# Side-chain swaps in a minibinder against a putative Enterobacteriaceae lipoprotein

The target is a putative lipoprotein from Enterobacteriaceae, or possibly one domain of it.

Target sequence: MQADAAHSALKQSDDLKPVFDQAFTKVVTTPADALQPLIPAAQTFTQQLVMVGDYIAQQGTQVSFVANGIQFPTSQQASEYNKLIAPLPAQHQAFNQAWTTAVTATQ

Starting binder sequence: QYYVPFGPEGEAQKDYKESLKELLTRLKKAVKALDEALKKPKEEDDEDDDEEDDEVALIRAIIEILREIQDILREVMSLLMGGDYESN

Structure prediction before any mutation:
Amino acid sequence: MQADAAHSALKQSDDLKPVFDQAFTKVVTTPADALQPLIPAAQTFTQQLVMVGDYIAQQGTQVSFVANGIQFPTSQQASEYNKLIAPLPAQHQAFNQAWTTAVTATQ
Amino acid sequence: QYYVPFGPEGEAQKDYKESLKELLTRLKKAVKALDEALKKPKEEDDEDDDEEDDEVALIRAIIEILREIQDILREVMSLLMGGDYESN
């Protein structure tokens, strides 16, 4: 029930915590530490994707979705789109690396 | 570039715009949920003294939101950049 006391850490702060500290670290502290890099990576990636989607929506009916992707009526619009999507592969990889680290740390 | 590579078998699919709108709506909702979870209320006056159980529950809720975001991001990247993201 209270084995390793990781789940009921609410009362363990009274004094010394030899085994409880290790269990509390595994359940609470280690996942929180792993979240530190994951959250800003998720925020950076998602904010960039929202900007891409908002840009596409702002173009409205001017853009065409074709079999090989998205088509813009001017090279200036396509250039702005390309600038918005350019960071996505690196942000995706950074998020996936942070995700894998977090999952591994909480197993 | 003004085109994104098509998927291997999505040739007949012309609904990229509808799929993208739905994914972006889900993404904005998930991001809002993440932002709200990260604000962590300063006044946790529910029952006092059991804040560490609340902290564990908050961490797990954040992880679940991030899993939803991961799924959405993978699908959006596949739509926008093509489906060749195999690296972890």
């Amino acid at each position: 029930m209270q084995a390793d006391a990781a789940h009921s850490a609410l009362k363990q702060s009274d004094d010394l915590k030899p085994v409880f500290d290790q269990a509390f670290t595994k359940v609470v502290t280690t996942p929180a530490d792993a979240l530190q890099p994951l959250i800003p990576a998720a925020q950076t990636f998602t904010q960039q994707l929202v900007m891409v989607g908002d840009y596409i929506a702002q173009q409205g009916t001017q853009v065409s979705f074709v079999a090989n992707g998205i088509q813009f009526p001017t090279s200036q619009q396509a250039s702005e789109y390309n600038k918005l999507i350019a960071p996505l592969p690196a942000q995706h990889q950074a998020f996936n690396q942070a995700w894998t680290t977090a999952v591994t740390a909480t197993q | 570039q003004y085109y994104v590579p098509f998927g291997p078998e999505g040739e007949a699919q012309k609904d990229y715009k509808e799929s993208l709108k739905e994914l972006l709506t889900r993404l904005k909702k998930a991001v809002k949920a993440l932002d709200e979870a990260l604000k962590k209320p300063k006044e946790e006056d529910d029952e006092d003294d059991d804040e560490e159980d609340d902290e564990v529950a908050l961490i797990r809720a954040i992880i679940e939101i991030l899993r939803e975001i991961q799924d959405i991001l993978r699908e959006v990247m596949s739509l926008l950049m093509g489906g060749d993201y195999e690296s972890n």

All structures and changes in binding described here are computational predictions, and none has been measured.

## 1. p.Val4Ile and p.Ile59Asn

The binder's loop residue Val4 grazes target Gly69, Ile70 and Tyr81, while Ile59, in its second helix, rests on target Ala32. Swapping both is predicted to be harmless but brings no gain, so the starting design remains the parent. Ile4 forms a backbone hydrogen bond with target Ile70 and packs against Phe72, Ala78 and Tyr81, whereas polar Asn59 only brushes Ala32. A gain and a loss may cancel.

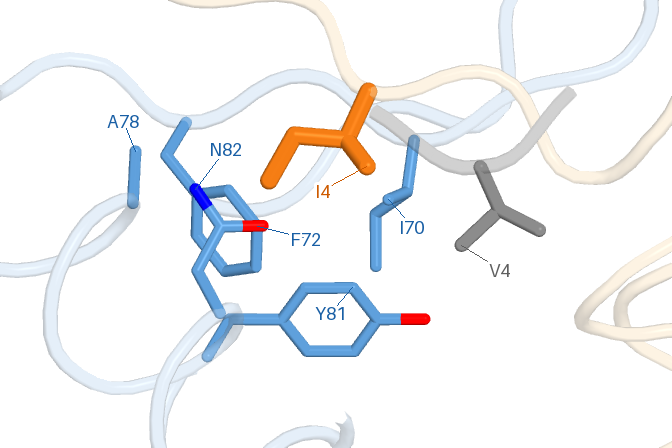
The p.Val4Ile site near target Ile70, Phe72 and Tyr81, with the old side chain gray, the new one orange and target residues blue. Dashes in these pictures mark polar contacts in a single prediction; the description keeps to bonds found in a majority of the models.

## 2. p.Glu52Asp

Binder Glu52, in the second helix, lies against target Phe24. Shortening it is predicted to be neutral, and the parent stays. Asp52 hardly reaches the ring, which suggests that this contact contributes little.

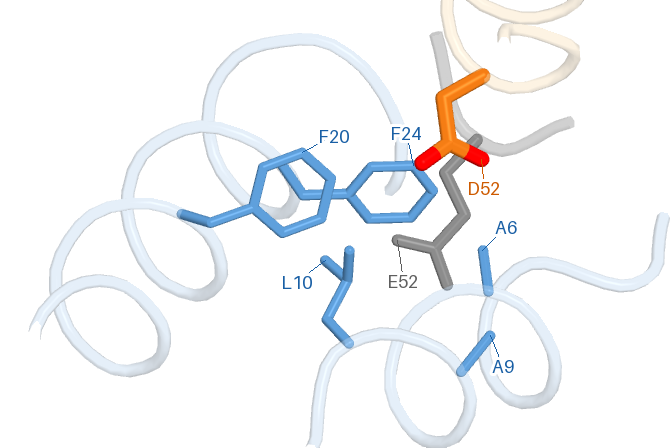
The p.Glu52Asp site with target Phe20 and Phe24.

## 3. p.Leu66Tyr

Leu66, on the same binder helix, packs against target Leu38 and Trp99. The swap is predicted to be harmful and is dropped. The variant cannot be placed reliably on the target, so its contacts are unknown. A rigid ring with a polar hydroxyl may fit poorly in this hydrophobic site.

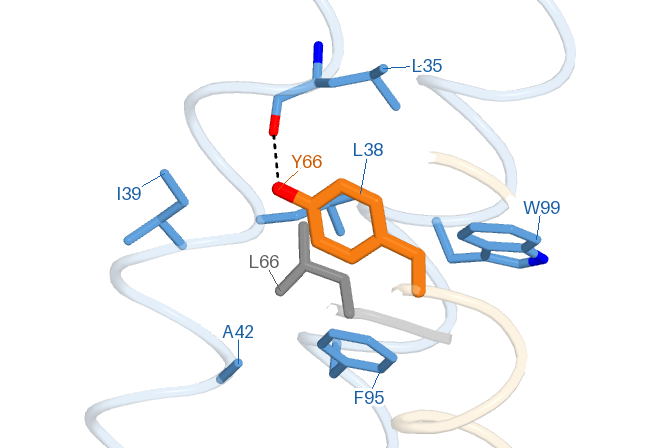
The p.Leu66Tyr site among target Leu35, Leu38, Phe95 and Trp99.

## 4. p.Asp50Leu and p.Val76Ile

The binder's loop residue Asp50 has no lasting contact with the target, and Val76, in the second helix, meets target Leu49. Predicted binding is essentially unchanged, and neither swap is kept. Leu50 likewise finds no partner, and Ile76 still meets Leu49, so the added hydrophobic bulk appears to bury little new surface.

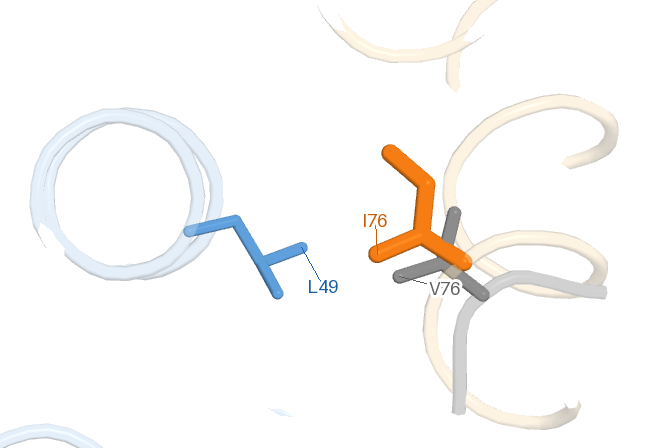
The p.Val76Ile site beside target Leu49.

## 5. p.Gln1Lys

Gln1, at the binder's amino terminus, makes no consistent target contact. Lysine here is predicted to be neutral, leaving the parent in place. It only skims target Gln71 and Phe72, probably too loosely to matter.

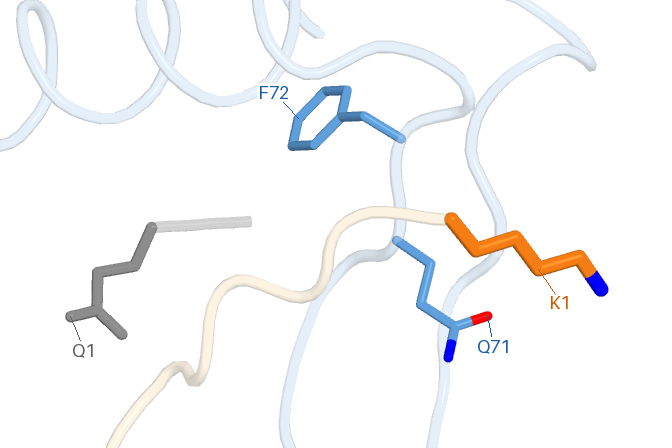
The p.Gln1Lys site near target Gln71 and Phe72.

## 6. p.Glu52Phe and p.Tyr85Leu

Binder Glu52 touches target Phe24, and Tyr85, in the binder's tail, lies on target His92. Together the swaps are predicted to be harmless, though no improvement, and are not retained. Phe52 spreads over target Ala23, Phe24, Val27 and Val28, but Leu85 loses hold of the target. These effects may offset each other, or both positions may matter little.

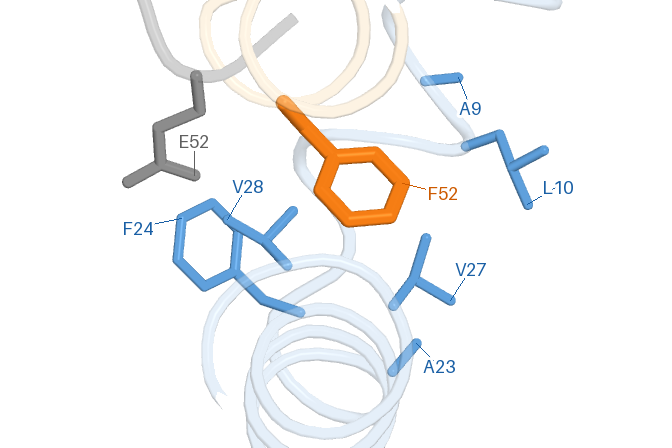
The p.Glu52Phe site with target Ala23, Phe24, Val27 and Val28.

## 7. p.Tyr3Phe

Tyr3, in the binder's opening loop, packs against target Asn68 and Gly69. Removing its hydroxyl is predicted to be neutral, so the parent stands. Phe3 keeps those neighbours and adds target Val66 and Gln71, suggesting that the hydroxyl is dispensable.

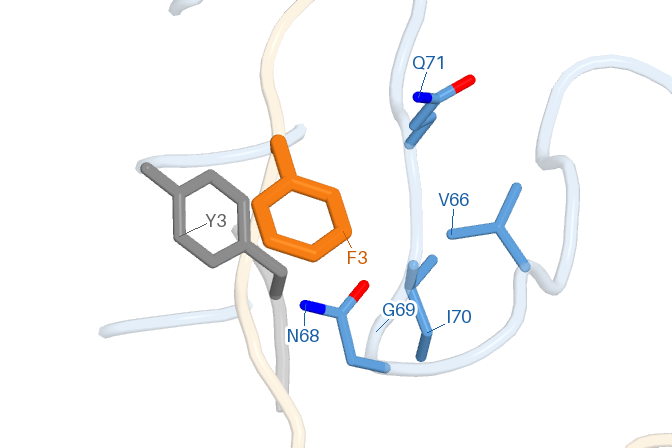
The p.Tyr3Phe site beside target Val66, Asn68, Gly69 and Gln71.

## 8. p.Ile62Leu

In the binder's second helix, Ile62 leans on target Leu35. This swap is predicted to be helpful, and the variant becomes the parent. Leu62 keeps the same partner. Elsewhere, binder Val4 gains target Asn82 and Ile59 gains Val28, while Leu66 loses Trp99. The contacts offer no clear explanation, although leucine generally suits a helix better than β-branched isoleucine.

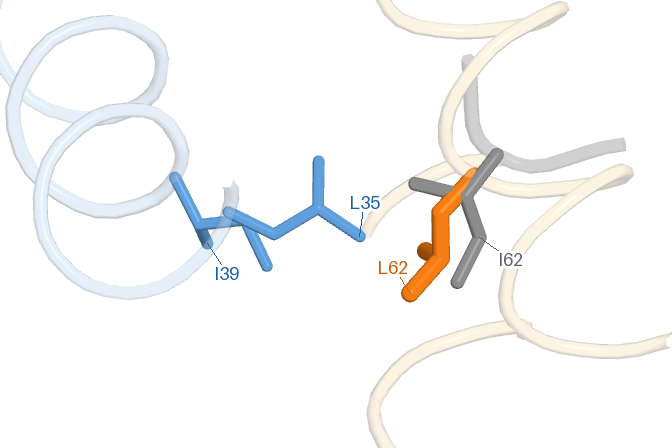
The p.Ile62Leu site with target Leu35 and Ile39.

## 9. p.Ile63Met

In the new parent, neighbouring Ile63 makes only slight contact with target Leu35. Methionine is predicted to be helpful here and is carried forward. Met63 packs against target Leu35, Trp99, Ala102, Val103 and Thr106, while binder Ile59 gains Leu35 and Leu66 regains Trp99. The longer, flexible chain probably fills a largely hydrophobic space that isoleucine cannot reach.

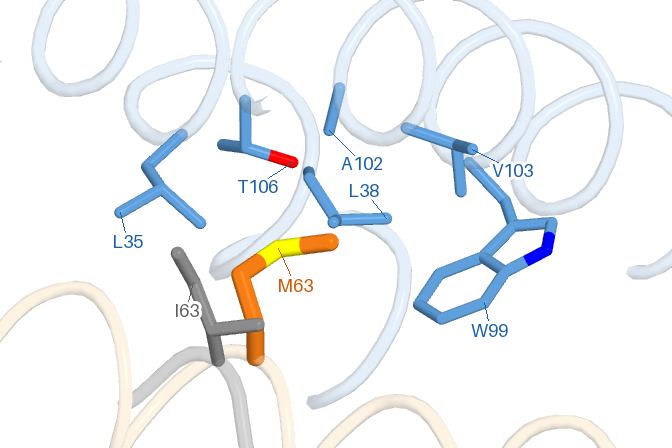
The p.Ile63Met site among target Leu35, Trp99, Ala102, Val103 and Thr106.

## 10. p.Tyr16Lys and p.Lys17Arg

Tyr16 and Lys17, in the binder's first helix, both rest on Phe65 in a target loop. The pair of swaps is predicted to be helpful, and both join the parent. Lys16 and Arg17 still contact Phe65. Binder Gln13 now packs against target Ser64 and Phe65 and hydrogen-bonds to the Phe65 backbone, while Tyr2 loses contacts along target Phe72 to Thr74. The loop may settle better against the helix, but neither swap can be credited alone.

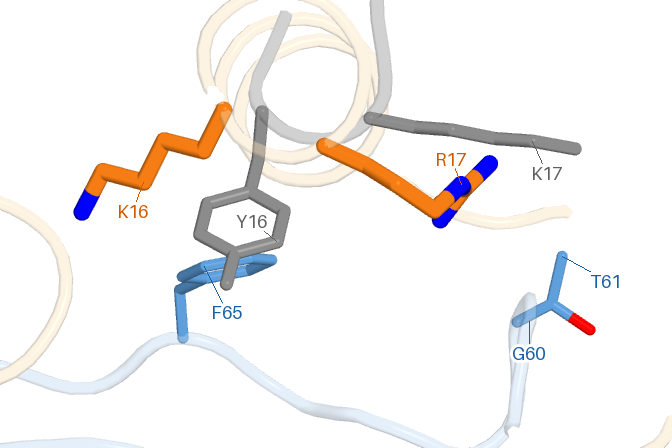
The p.Tyr16Lys and p.Lys17Arg sites near target Gly60, Thr61 and Phe65.

## 11. p.Leu73Phe and p.Leu79Gly

In the binder's second helix, Leu73 sits among target Phe45, Thr46, Leu49 and Phe95, and Leu79 touches target Phe65. The combination is predicted to be very harmful and is discarded. No dependable bound arrangement emerges. Phenylalanine may crowd the pocket, and glycine may weaken the helix as well as removing a side chain, but their effects cannot be separated.

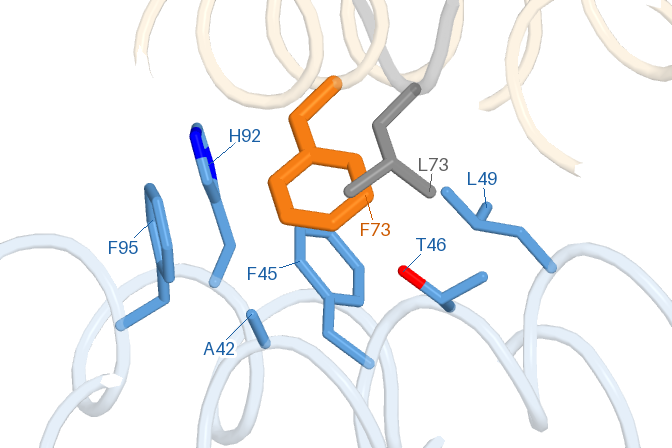
The p.Leu73Phe site among target Phe45, Thr46, Leu49 and Phe95.

## 12. p.Ile69Met and p.Leu73Met

Binder Ile69 just reaches target Thr46, one helical turn from Leu73 in its pocket of Phe45, Thr46, Leu49 and Phe95. Methionine at both positions is predicted to be helpful, giving a new parent. Met69 only brushes target Ala42 and Thr46, while Met73 packs against Ala42, Phe45, Leu49 and Phe95. Binder Leu24, Leu80 and Met81 gain target Leu49, Val52 and Pro89, respectively, although Lys28 loses its salt bridge to target Asp54 and Leu79 leaves Phe65. Flexible side chains may let the helices seat better, with the credit belonging to the pair.

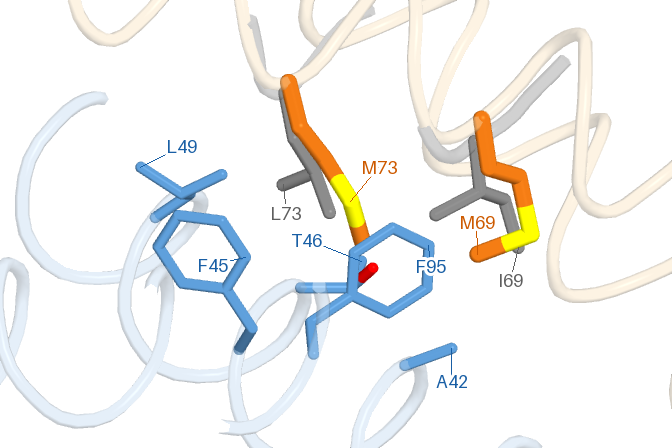
The p.Ile69Met and p.Leu73Met sites with target Ala42, Phe45, Thr46, Leu49 and Phe95.

## 13. p.Leu66Lys

The parent's Leu66 lies against target Leu38 and Trp99. Lysine in its place is predicted to be severely harmful, so leucine stays. Lys66 keeps Trp99 but loses Leu38; binder Val56 also loses target Val27, and Ile59 loses Pro31 and Leu35. Burying a charge is probably costly. Taken with the tyrosine swap, this suggests a site suited to a medium-sized, fully nonpolar side chain.

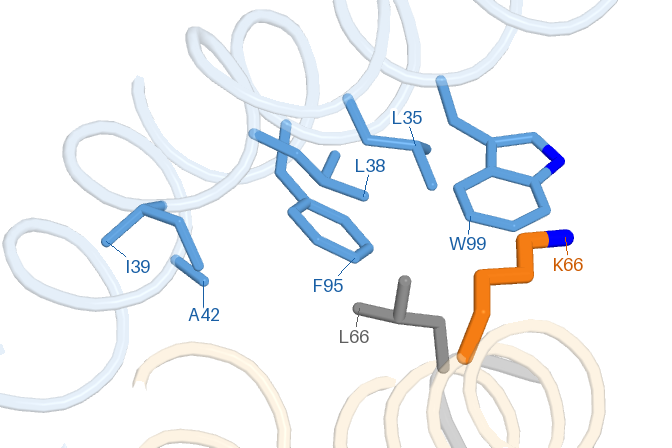
The p.Leu66Lys site among target Leu35, Leu38, Phe95 and Trp99.

## 14. p.Asn88Ser

Asn88 ends the binder chain and has no stable target partner. The swap is predicted to be neutral and is not adopted. Ser88 glances off target Asn96, consistent with a terminus that contributes little.

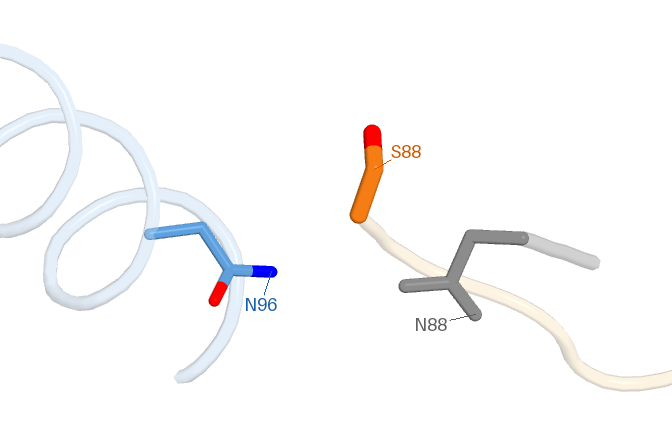
The p.Asn88Ser site near target Asn96.

## 15. p.Leu24Ala and p.Lys28Tyr

On the binder's first helix, Leu24 covers target Leu49 and Gly53, and Lys28 lies along target Val50. Replacing both is predicted to be strongly harmful, and the parent is retained. Ala24 holds only Leu49, and Tyr28 scarcely touches target Thr46. The binder shifts, making some new contacts but losing those of its Glu55, Val56 and Ile59 with target Val28, Val27 and Pro31. A gap over Gly53, a poorly placed ring, or both may be responsible.

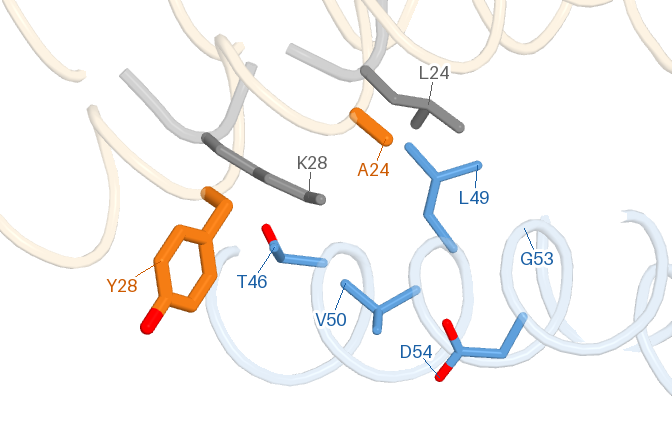
The p.Leu24Ala and p.Lys28Tyr sites with target Thr46, Leu49, Val50 and Gly53.

## 16. p.Gln13Ser and p.Met81Tyr

Binder Gln13 contacts target Ser64 and Phe65, hydrogen-bonding to the latter's backbone, while Met81 packs against target Ile85, Leu88 and Pro89. These swaps are predicted to be harmless, without benefit, and the parent is unchanged. Ser13 preserves the hydrogen bond and the packing on Phe65. Tyr81 loses Leu88 and Pro89 but still packs against Ile85 and hydrogen-bonds to its backbone, which may compensate.

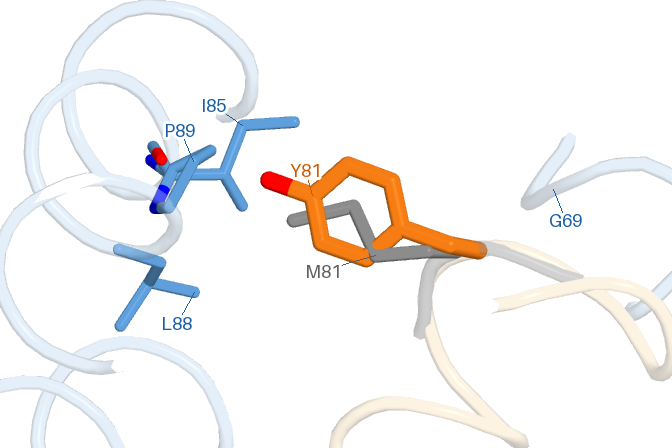
The p.Met81Tyr site beside target Ile85, Leu88 and Pro89.

## 17. p.Gln70Arg

Gln70, in the binder's second helix, packs against target Phe95 and Trp99 and hydrogen-bonds to Trp99. Arginine is predicted to be neutral and is not taken up. Arg70 touches both rings without the hydrogen bond, so covering them may matter more than that bond does.

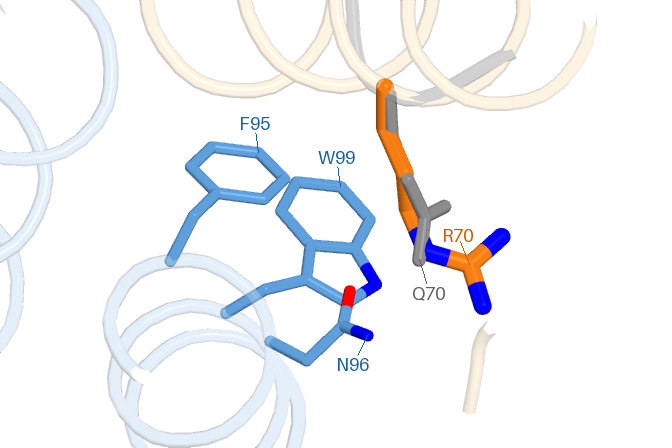
The p.Gln70Arg site with target Phe95, Asn96 and Trp99.

## What the predictions favor

The best design is the parent formed in step 12, carrying p.Tyr16Lys, p.Lys17Arg, p.Ile62Leu, p.Ile63Met, p.Ile69Met and p.Leu73Met. It is predicted to bind far better than the starting design, and its interface is modelled with confidence.

Final binder sequence: QYYVPFGPEGEAQKDKRESLKELLTRLKKAVKALDEALKKPKEEDDEDDDEEDDEVALIRALMEILREMQDIMREVMSLLMGGDYESN

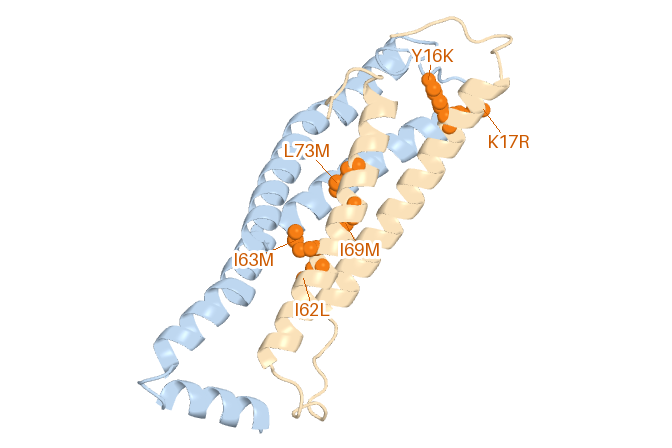
The final complex, with the target pale blue, the binder pale orange and side chains that differ from the start shown as orange spheres.

The predictions favor a binder whose second helix lays aliphatic side chains along the target's hydrophobic face. That means leucine at 62 against target Leu35, a long methionine at 63 reaching Trp99 and Val103, and leucine at 66 against Leu38 and Trp99. Methionine at 73, favored together with methionine at 69, fits among target Phe45, Leu49 and Phe95.

On the binder's first helix, the predictions favor keeping Leu24 and Lys28 over target Leu49, Val50 and Gly53. They also favor Lys16 and Arg17 as a pair around target Phe65, with a hydrogen-bonding side chain at 13. The binder's termini and positions 52 and 70 tolerate the swaps tried but show no gain.

The changes to avoid are tyrosine or lysine at binder position 66, phenylalanine at 73 combined with glycine at 79, and alanine at 24 combined with tyrosine at 28.